The target was an ImmA/IrrE family metallo-endopeptidase from a bacterium.

Target sequence: MDPVQVAADWGLKVAVEEFGDAARAVAAEYDPRLKTIRVNARVLGDRCDAAGTLAACVAHELYHHLEHIGCVRSRPGGRQREALADAYARRYFDLAVDPAQVRRTLER

Starting nanobody, numbered sequentially along the chain: QVQLVESGGALVQPGGSLRLSCAASGFDFPNQYIRWYRQAPGKEREWVAGMVIKYGTESYEDSVKGRFTISRDDARNTVYLQMNSLKPEDTAVYYCNVGESLGYWGQGTQVTVSS

Folding the sequences together gives this model.
Amino acid sequence: MDPVQVAADWGLKVAVEEFGDAARAVAAEYDPRLKTIRVNARVLGDRCDAAGTLAACVAHELYHHLEHIGCVRSRPGGRQREALADAYARRYFDLAVDPAQVRRTLER
Amino acid sequence: QVQLVESGGALVQPGGSLRLSCAASGFDFPNQYIRWYRQAPGKEREWVAGMVIKYGTESYEDSVKGRFTISRDDARNTVYLQMNSLKPEDTAVYYCNVGESLGYWGQGTQVTVSS
């Protein structure tokens, strides 16, 4: 499954934006009001496989869409919740790029 | 073996249009995030536009939105920047880039907007 195609099938837009300095460590975000997954262009810049990196970010954010619509149980504590999103992404998509690695490169 | 070659820079009048080309070789073109940057004299290089080639996902710096359009020709491994409604502040050397920190840049092409 291609997570970008799945996003489109679920009625979600995928955008690439330059996040501001206050959000430089944020790889992507899910916006339920606008039905949009936004990926930080900074995360794509040094990647040999930028398309694969975009797909990994989208797959992670699809989990947050499932949380929003009530298909999965939302968990407190952001770190555990983000780990569940990464696990979802790895389980349901054949990703060339590990979504957890994307976030770690932004933090360092 | 990686090569990026920009072309199409010229002297144009304000309000004019120009199309830049970035011919790319030596890498897996669809997987890339290809970007245009520009650098005016005495200023830092600034990002202008980008595209994730496989998905055609476009991104633009705010000052060029609605005036500049990035596009691609997959058969020729080429990315274009169509620049409309050009202003004197668009005067710069324009570069295309893959892998910002890794340093695959073209030689640049000069765009001058002057009456």

All structures and effects on binding below are a model's predictions, not measurements.

The first variant changed the binder's asparagine 31 to methionine, tyrosine 55 to leucine and serine 59 to arginine. According to the prediction, it bound far worse than the parent sequence, which was kept. In the parent, Asn31 of CDR1 made backbone hydrogen bonds with target Ala50 and Ala51. In CDR2, Ser59 touched target Val16, while Tyr55 hydrogen-bonded to target Asp2 and lay against Val4, Ala51 and Leu54. Leucine could not supply that bond, but the variant had no reliable placement from which to judge individual edits.

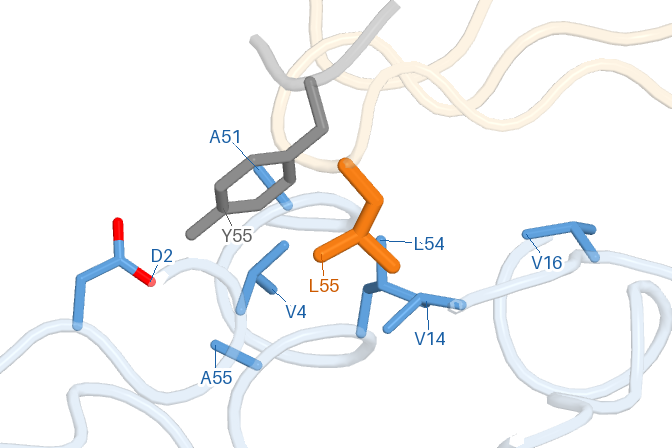
Tyrosine 55 to leucine laid onto the parent's pose near target Asp2, Val4, Ala51 and Leu54, with the old side chain gray, the new one orange and target residues blue. Each close-up shows one of several predicted models, with close polar atoms joined by dashes; the description keeps to bonds found in a majority of the models.

Asparagine 31 to tyrosine, tyrosine 55 to phenylalanine and glutamate 100 to asparagine came next. On this prediction, they made binding much weaker, and they were dropped. Phenylalanine kept the ring but lacked the hydroxyl for bonding to target Asp2. Glu100, in CDR3, had bonded to target Gly45 and Asp46 through its backbone. The complex could not be modelled with confidence, leaving the cause open.

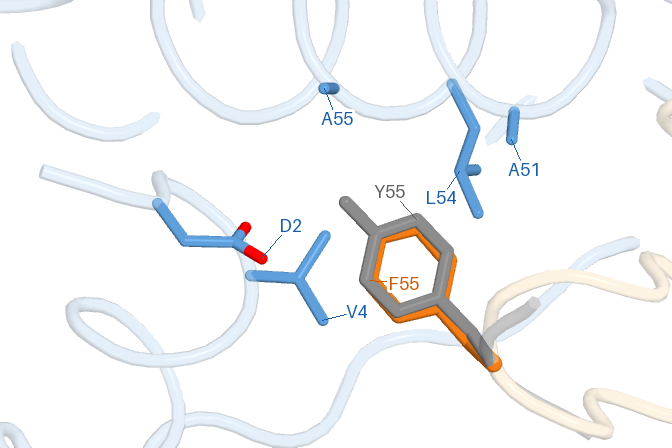
Tyrosine 55 to phenylalanine laid onto the parent's pose, near target Asp2, Val4 and Leu54.

Due to valine 52 to tryptophan, the predicted interaction was severely undermined, so valine stayed. This CDR2 residue had nestled against Ala51 and Leu54 of a target helix, and with tryptophan no dependable binding arrangement emerged. The space probably suited a small hydrophobic side chain and could not take a double ring.

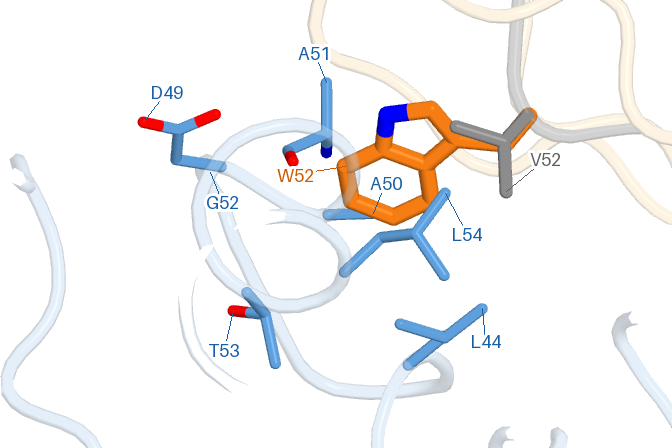
Valine 52 to tryptophan laid onto the parent's pose, near target Leu44, Ala51 and Leu54.

The glycine 99 to arginine variant was predicted to bind better and became the parent sequence. Glycine, in CDR3, had only grazed target Gly45 and Asp46, whereas arginine rested against Asp46. A long, positively charged side chain plausibly suited this acidic spot, although no salt bridge was seen.

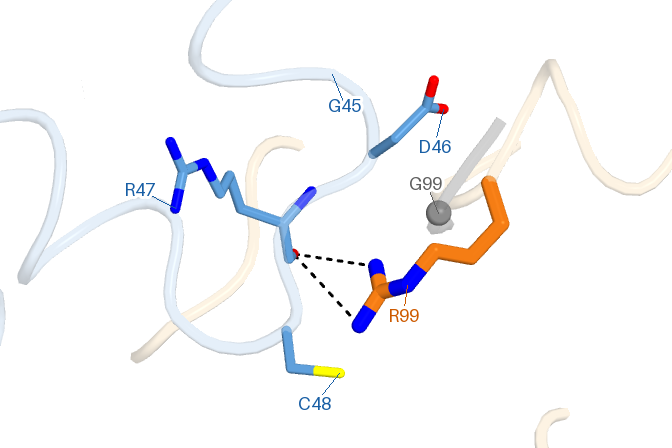
Glycine 99 to arginine, with target Gly45, Asp46, Arg47 and Cys48.

On the next prediction, glutamate 100 to valine made binding much weaker, and it was set aside. In the Arg99 parent, Glu100 only brushed target Asp46. Valine brushed target Cys48 instead, and binder Tyr33 gained contact with target Gly45. These small shifts did not explain so large a loss.

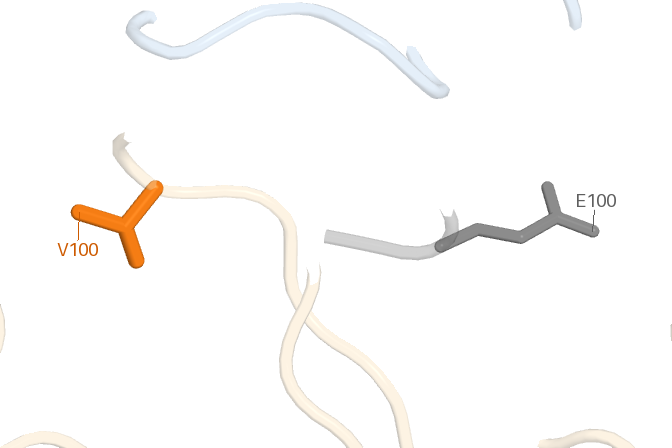
Glutamate 100 to valine, with the old binder laid onto the new pose and no target residue close enough to draw.

Due to asparagine 31 to aspartate, tyrosine 55 to histidine and serine 101 to tryptophan, the modelled interaction was badly undermined, and the parent stood. Asn31 had touched target Asp49, where another negative charge might be repelled, and Ser101 had hydrogen-bonded to target Asp46. Histidine also offered less hydrophobic surface than Tyr55. Without a trustworthy structure, these possibilities could not be separated.

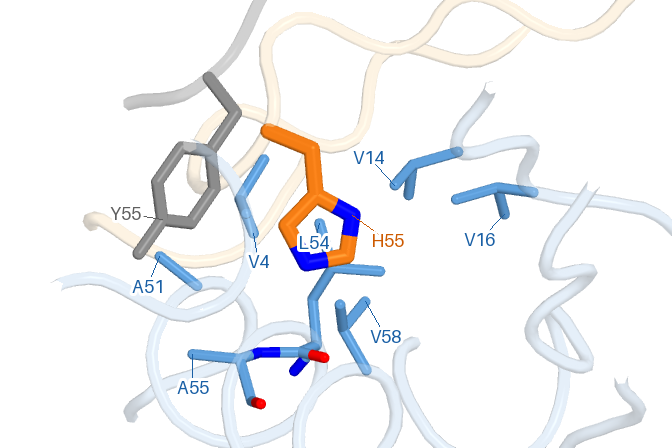
Tyrosine 55 to histidine laid onto the parent's pose, near target Val4, Ala51 and Leu54.

A variant with proline 30 to alanine, serine 59 to lysine and serine 101 to arginine bound worse, according to the prediction, and was not kept. Position 30 stayed in faint contact with target Ala51. Lys59 traded the contact with target Val16 for a salt bridge to Glu17. Arg101 lay against target Asp46 and retained the backbone hydrogen bond, but lost serine's side-chain bond. The new charge pair apparently did not make up for what the edits gave away.

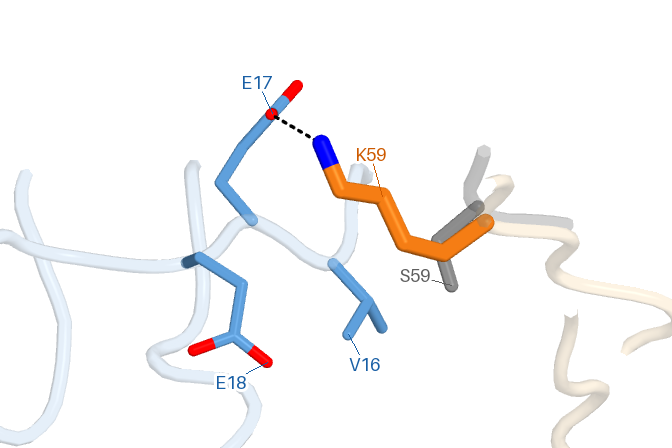
Serine 59 to lysine, with target Val16, Glu17 and Glu18.

Tyrosine 55 to phenylalanine, threonine 57 to aspartate and serine 59 to threonine together made predicted binding far weaker, leaving the parent in place. The model found no convincing fit. Thr57 and Ser59 had both lain along the target strand around Val16, a nonpolar surface likely to disfavor aspartate. The missing hydroxyl at binder position 55 was another possible cause.

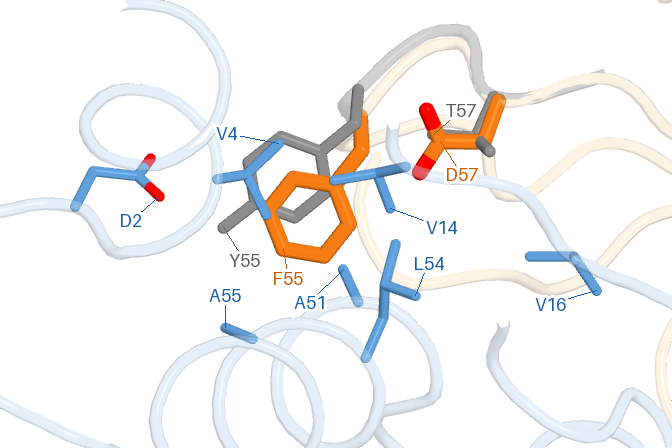
Tyrosine 55 to phenylalanine and threonine 57 to aspartate laid onto the parent's pose, near target Asp2, Val14, Val16 and Leu54.

Due to tyrosine 33 to alanine, the computed interaction was undermined, and the edit was discarded. The CDR1 ring had covered target Val16, Ala41 and Leu44. With alanine, the binder adopted a different pose, in which this residue met target Asp94 and Leu95. The ring therefore seemed to help anchor the binder on the original hydrophobic patch.

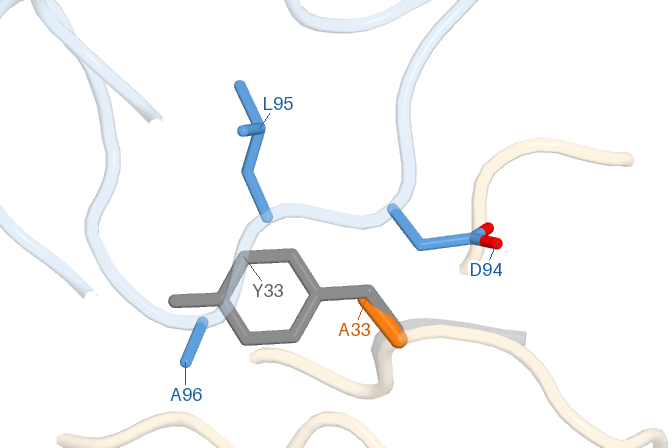
Tyrosine 33 to alanine, with the old binder laid onto the new pose near target Asp94, Leu95 and Ala96.

According to the prediction, the glutamate 100 to proline variant bound about as well as the parent sequence, which was retained. Both residues made only glancing contact with target Asp46, though binder Arg35 no longer pressed against target Gly45. The glutamate's charge thus appeared dispensable, so its removal was unlikely to explain the earlier result with valine.

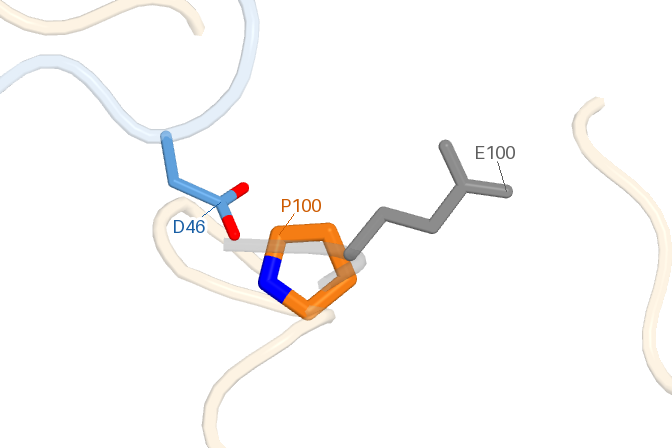
Glutamate 100 to proline, beside target Asp46.

Asparagine 31 to methionine, valine 98 to tyrosine and arginine 99 to asparagine were predicted to make binding much weaker, and none was adopted. The edits replaced Asn31 at the start of a target helix, added bulk where Val98 had skimmed target Gly45, and shortened the side chain that had reached target Asp46. Any of these could have mattered, and the variant's position on the target was too uncertain to tell.

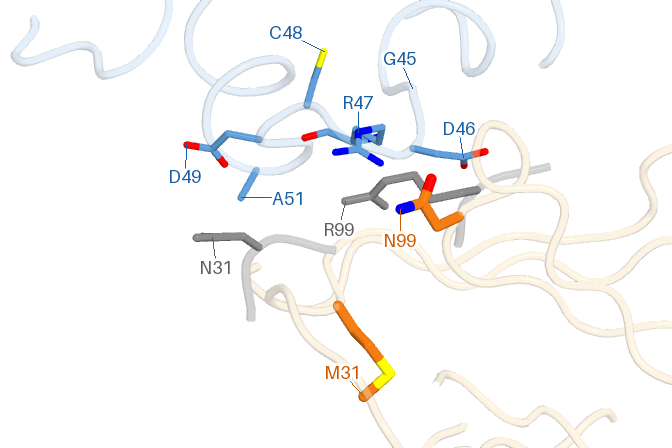
Arginine 99 to asparagine and asparagine 31 to methionine, with target Gly45, Asp46, Asp49 and Ala51.

Due to glutamine 32 to lysine, tyrosine 33 to phenylalanine and glutamate 100 to valine, the predicted interaction was reinforced, and this variant became the parent sequence. Gln32 had only skirted the target loop around Cys48, while Lys32 lay against Cys48 and hydrogen-bonded to its backbone. Phe33 kept the ring's hydrophobic contacts and added target Gly45. Val100 again just brushed target Cys48.

Elsewhere, binder Ser59 gained a hydrogen bond to the backbone of target Val16 and Arg99 reached target Arg47, while Thr57 lost target Ala15. Since Val100 had done badly alone, the CDR1 edits probably either outweighed it or changed its setting, but neither was tested separately.

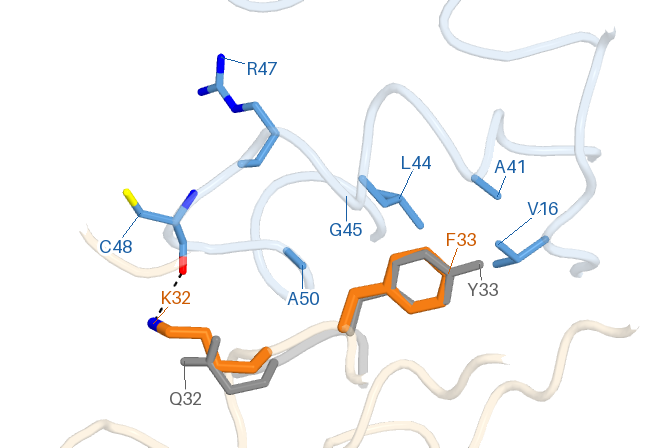
Tyrosine 33 to phenylalanine and glutamine 32 to lysine, with target Val16, Ala41, Leu44, Gly45 and Cys48.

The threonine 57 to serine variant bound worse in the prediction, and threonine stayed. Thr57 had sat against target Val16, but serine made only light contact with Val16 and Leu54, and binder Ser59 lost its bond to the Val16 backbone. Threonine's extra methyl group probably helped seat this part of CDR2 on the target strand.

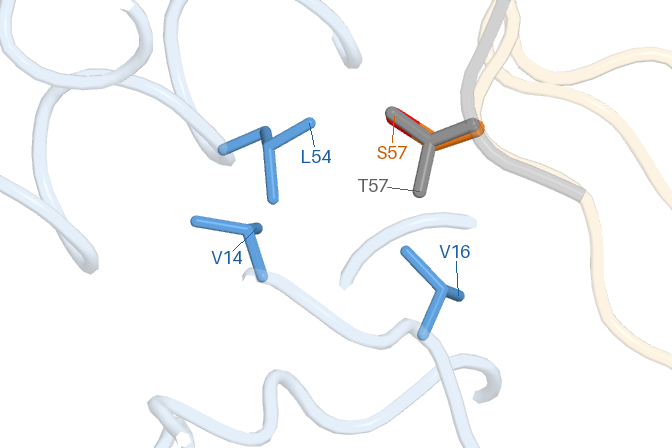
Threonine 57 to serine, with target Val14, Val16 and Leu54.

On this prediction, proline 30 to glutamine, arginine 99 to tryptophan and valine 100 to isoleucine made binding far weaker, and they were not carried forward. Positions 30 and 100 remained marginal to the interface. Trp99 kept arginine's contacts with target Asp46 and Arg47 and added a hydrogen bond to the Asp46 backbone. Losing the positive charge may have hurt, as may the renewed loss of binder Ser59's bond to target Val16, but the contacts did not account for the size of the drop.

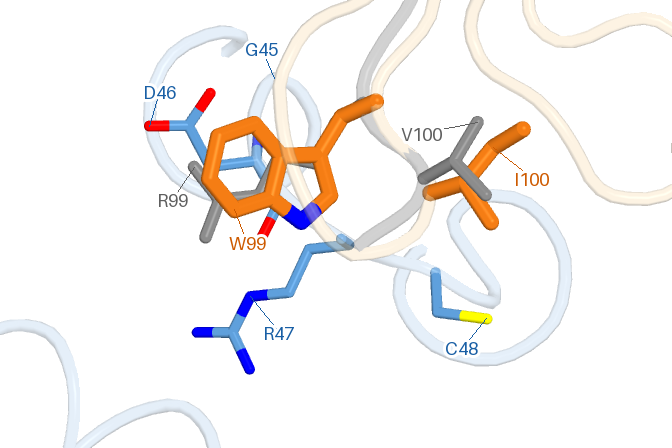
Arginine 99 to tryptophan and valine 100 to isoleucine, with target Gly45, Asp46, Arg47 and Cys48.

Due to phenylalanine 33 to leucine, tyrosine 55 to leucine and serine 59 to proline, the modelled interaction was heavily undermined, and the parent was unchanged. No credible complex was obtained. The edits removed both rings from their hydrophobic target patches, along with the side-chain hydroxyls that had bonded to target Asp2 and Val16, so the loss may have been shared among them.

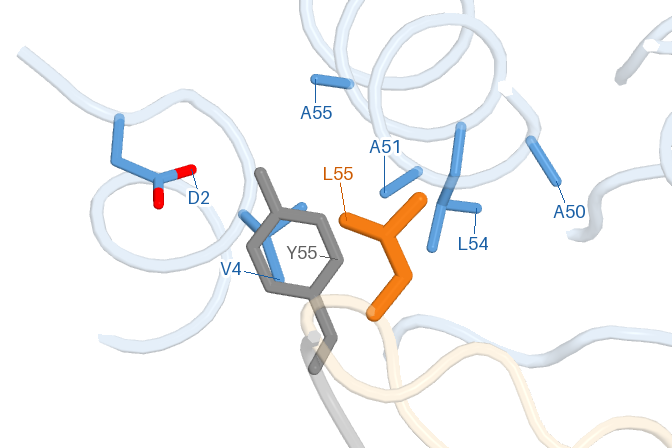
Tyrosine 55 to leucine laid onto the parent's pose, near target Asp2, Val4, Ala51 and Leu54.

According to the prediction, the proline 30 to isoleucine variant bound better, and it became the parent sequence. Like proline, isoleucine scarcely reached target Ala51, but neighboring binder Asn31 now rested against that residue. The benefit may have been indirect, with the removal of proline's backbone constraint letting CDR1 settle closer to the helix.

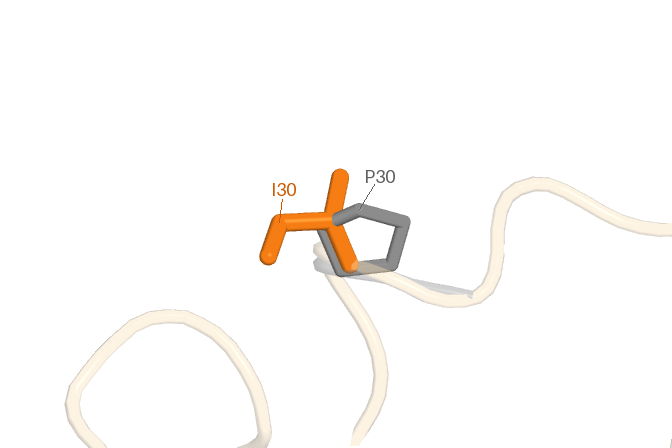
Proline 30 to isoleucine, with no target residue close enough to draw.

Phenylalanine 29 to isoleucine, threonine 57 to isoleucine and glycine 103 to methionine made predicted binding stronger, and all were carried forward. Position 29 had no consistent target contact before or after, and Met103 only grazed target Gly45 and Asp46. Ile57 spanned target Val14 as well as Val16, although binder Lys32 eased away from target Cys48 and Val52 from target Leu54. More hydrophobic surface at position 57 was a plausible reason for the gain, consistent with the serine result, but the edit was not isolated.

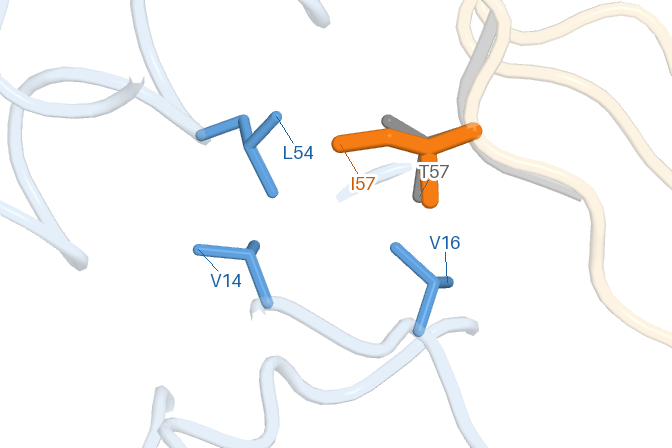
Threonine 57 to isoleucine, with target Val14, Val16 and Leu54.

Due to tyrosine 55 to histidine, isoleucine 57 to phenylalanine and serine 59 to glutamate, the predicted interaction was greatly undermined, and the parent was kept. The variant could not be placed reliably. Histidine may have fallen short of target Asp2, phenylalanine may have crowded target Val14 and Val16, and glutamate replaced a hydrogen-bond donor with a negative charge near target Glu17.

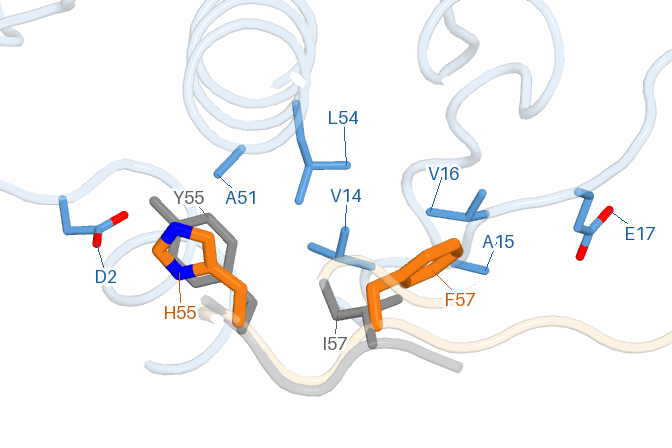
Tyrosine 55 to histidine and isoleucine 57 to phenylalanine laid onto the parent's pose, near target Asp2, Val14, Val16 and Glu17.

The best design overall carried Ile29, Ile30, Lys32, Phe33, Ile57, Arg99, Val100 and Met103. It was predicted to bind far better than the starting nanobody, with a confidently modelled interface.

Final sequence: QVQLVESGGALVQPGGSLRLSCAASGFDIINKFIRWYRQAPGKEREWVAGMVIKYGIESYEDSVKGRFTISRDDARNTVYLQMNSLKPEDTAVYYCNVRVSLMYWGQGTQVTVSS

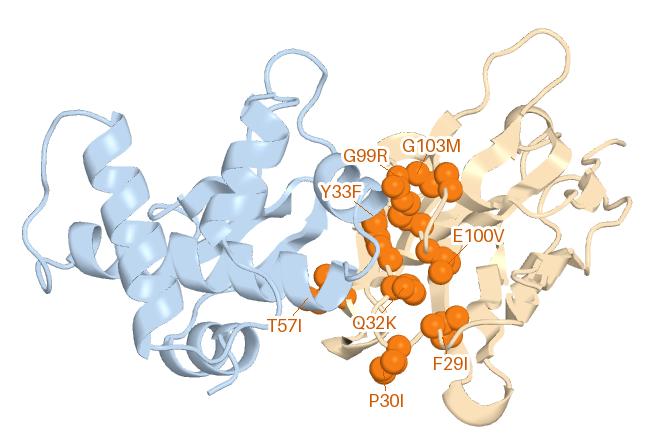
The final complex, with the target pale blue, the binder pale orange and side chains that differ from the start as orange spheres.

The predictions favored a binder that covered the target's hydrophobic surface with closely fitting side chains. That meant an aromatic ring at position 33 over target Val16, Ala41 and Leu44, a small hydrophobic residue at 52 against target Ala51, and a branched one at 57, with isoleucine reaching target Val14 and Val16. They also favored keeping Tyr55, which bonded to target Asp2 while covering Val4, Ala51 and Leu54, and Asn31, whose backbone bonded to target Ala50 and Ala51. Every variant that replaced either fared far worse, though always with other edits present.

Around this core, the predictions favored arginine at 99 beside target Asp46 and isoleucine over proline at 30. The best design also held the target's backbone through Lys32 at Cys48, Arg35 at Gly45 and Ser59 at Val16. Great bulk at 52 and trimmed side chains at 33 or 57 were disfavored, and valine at 100 was accepted only alongside Lys32 and Phe33. Variants that gained a salt bridge or hydrogen bond while loosening the hold on target Val16 were also predicted to bind worse.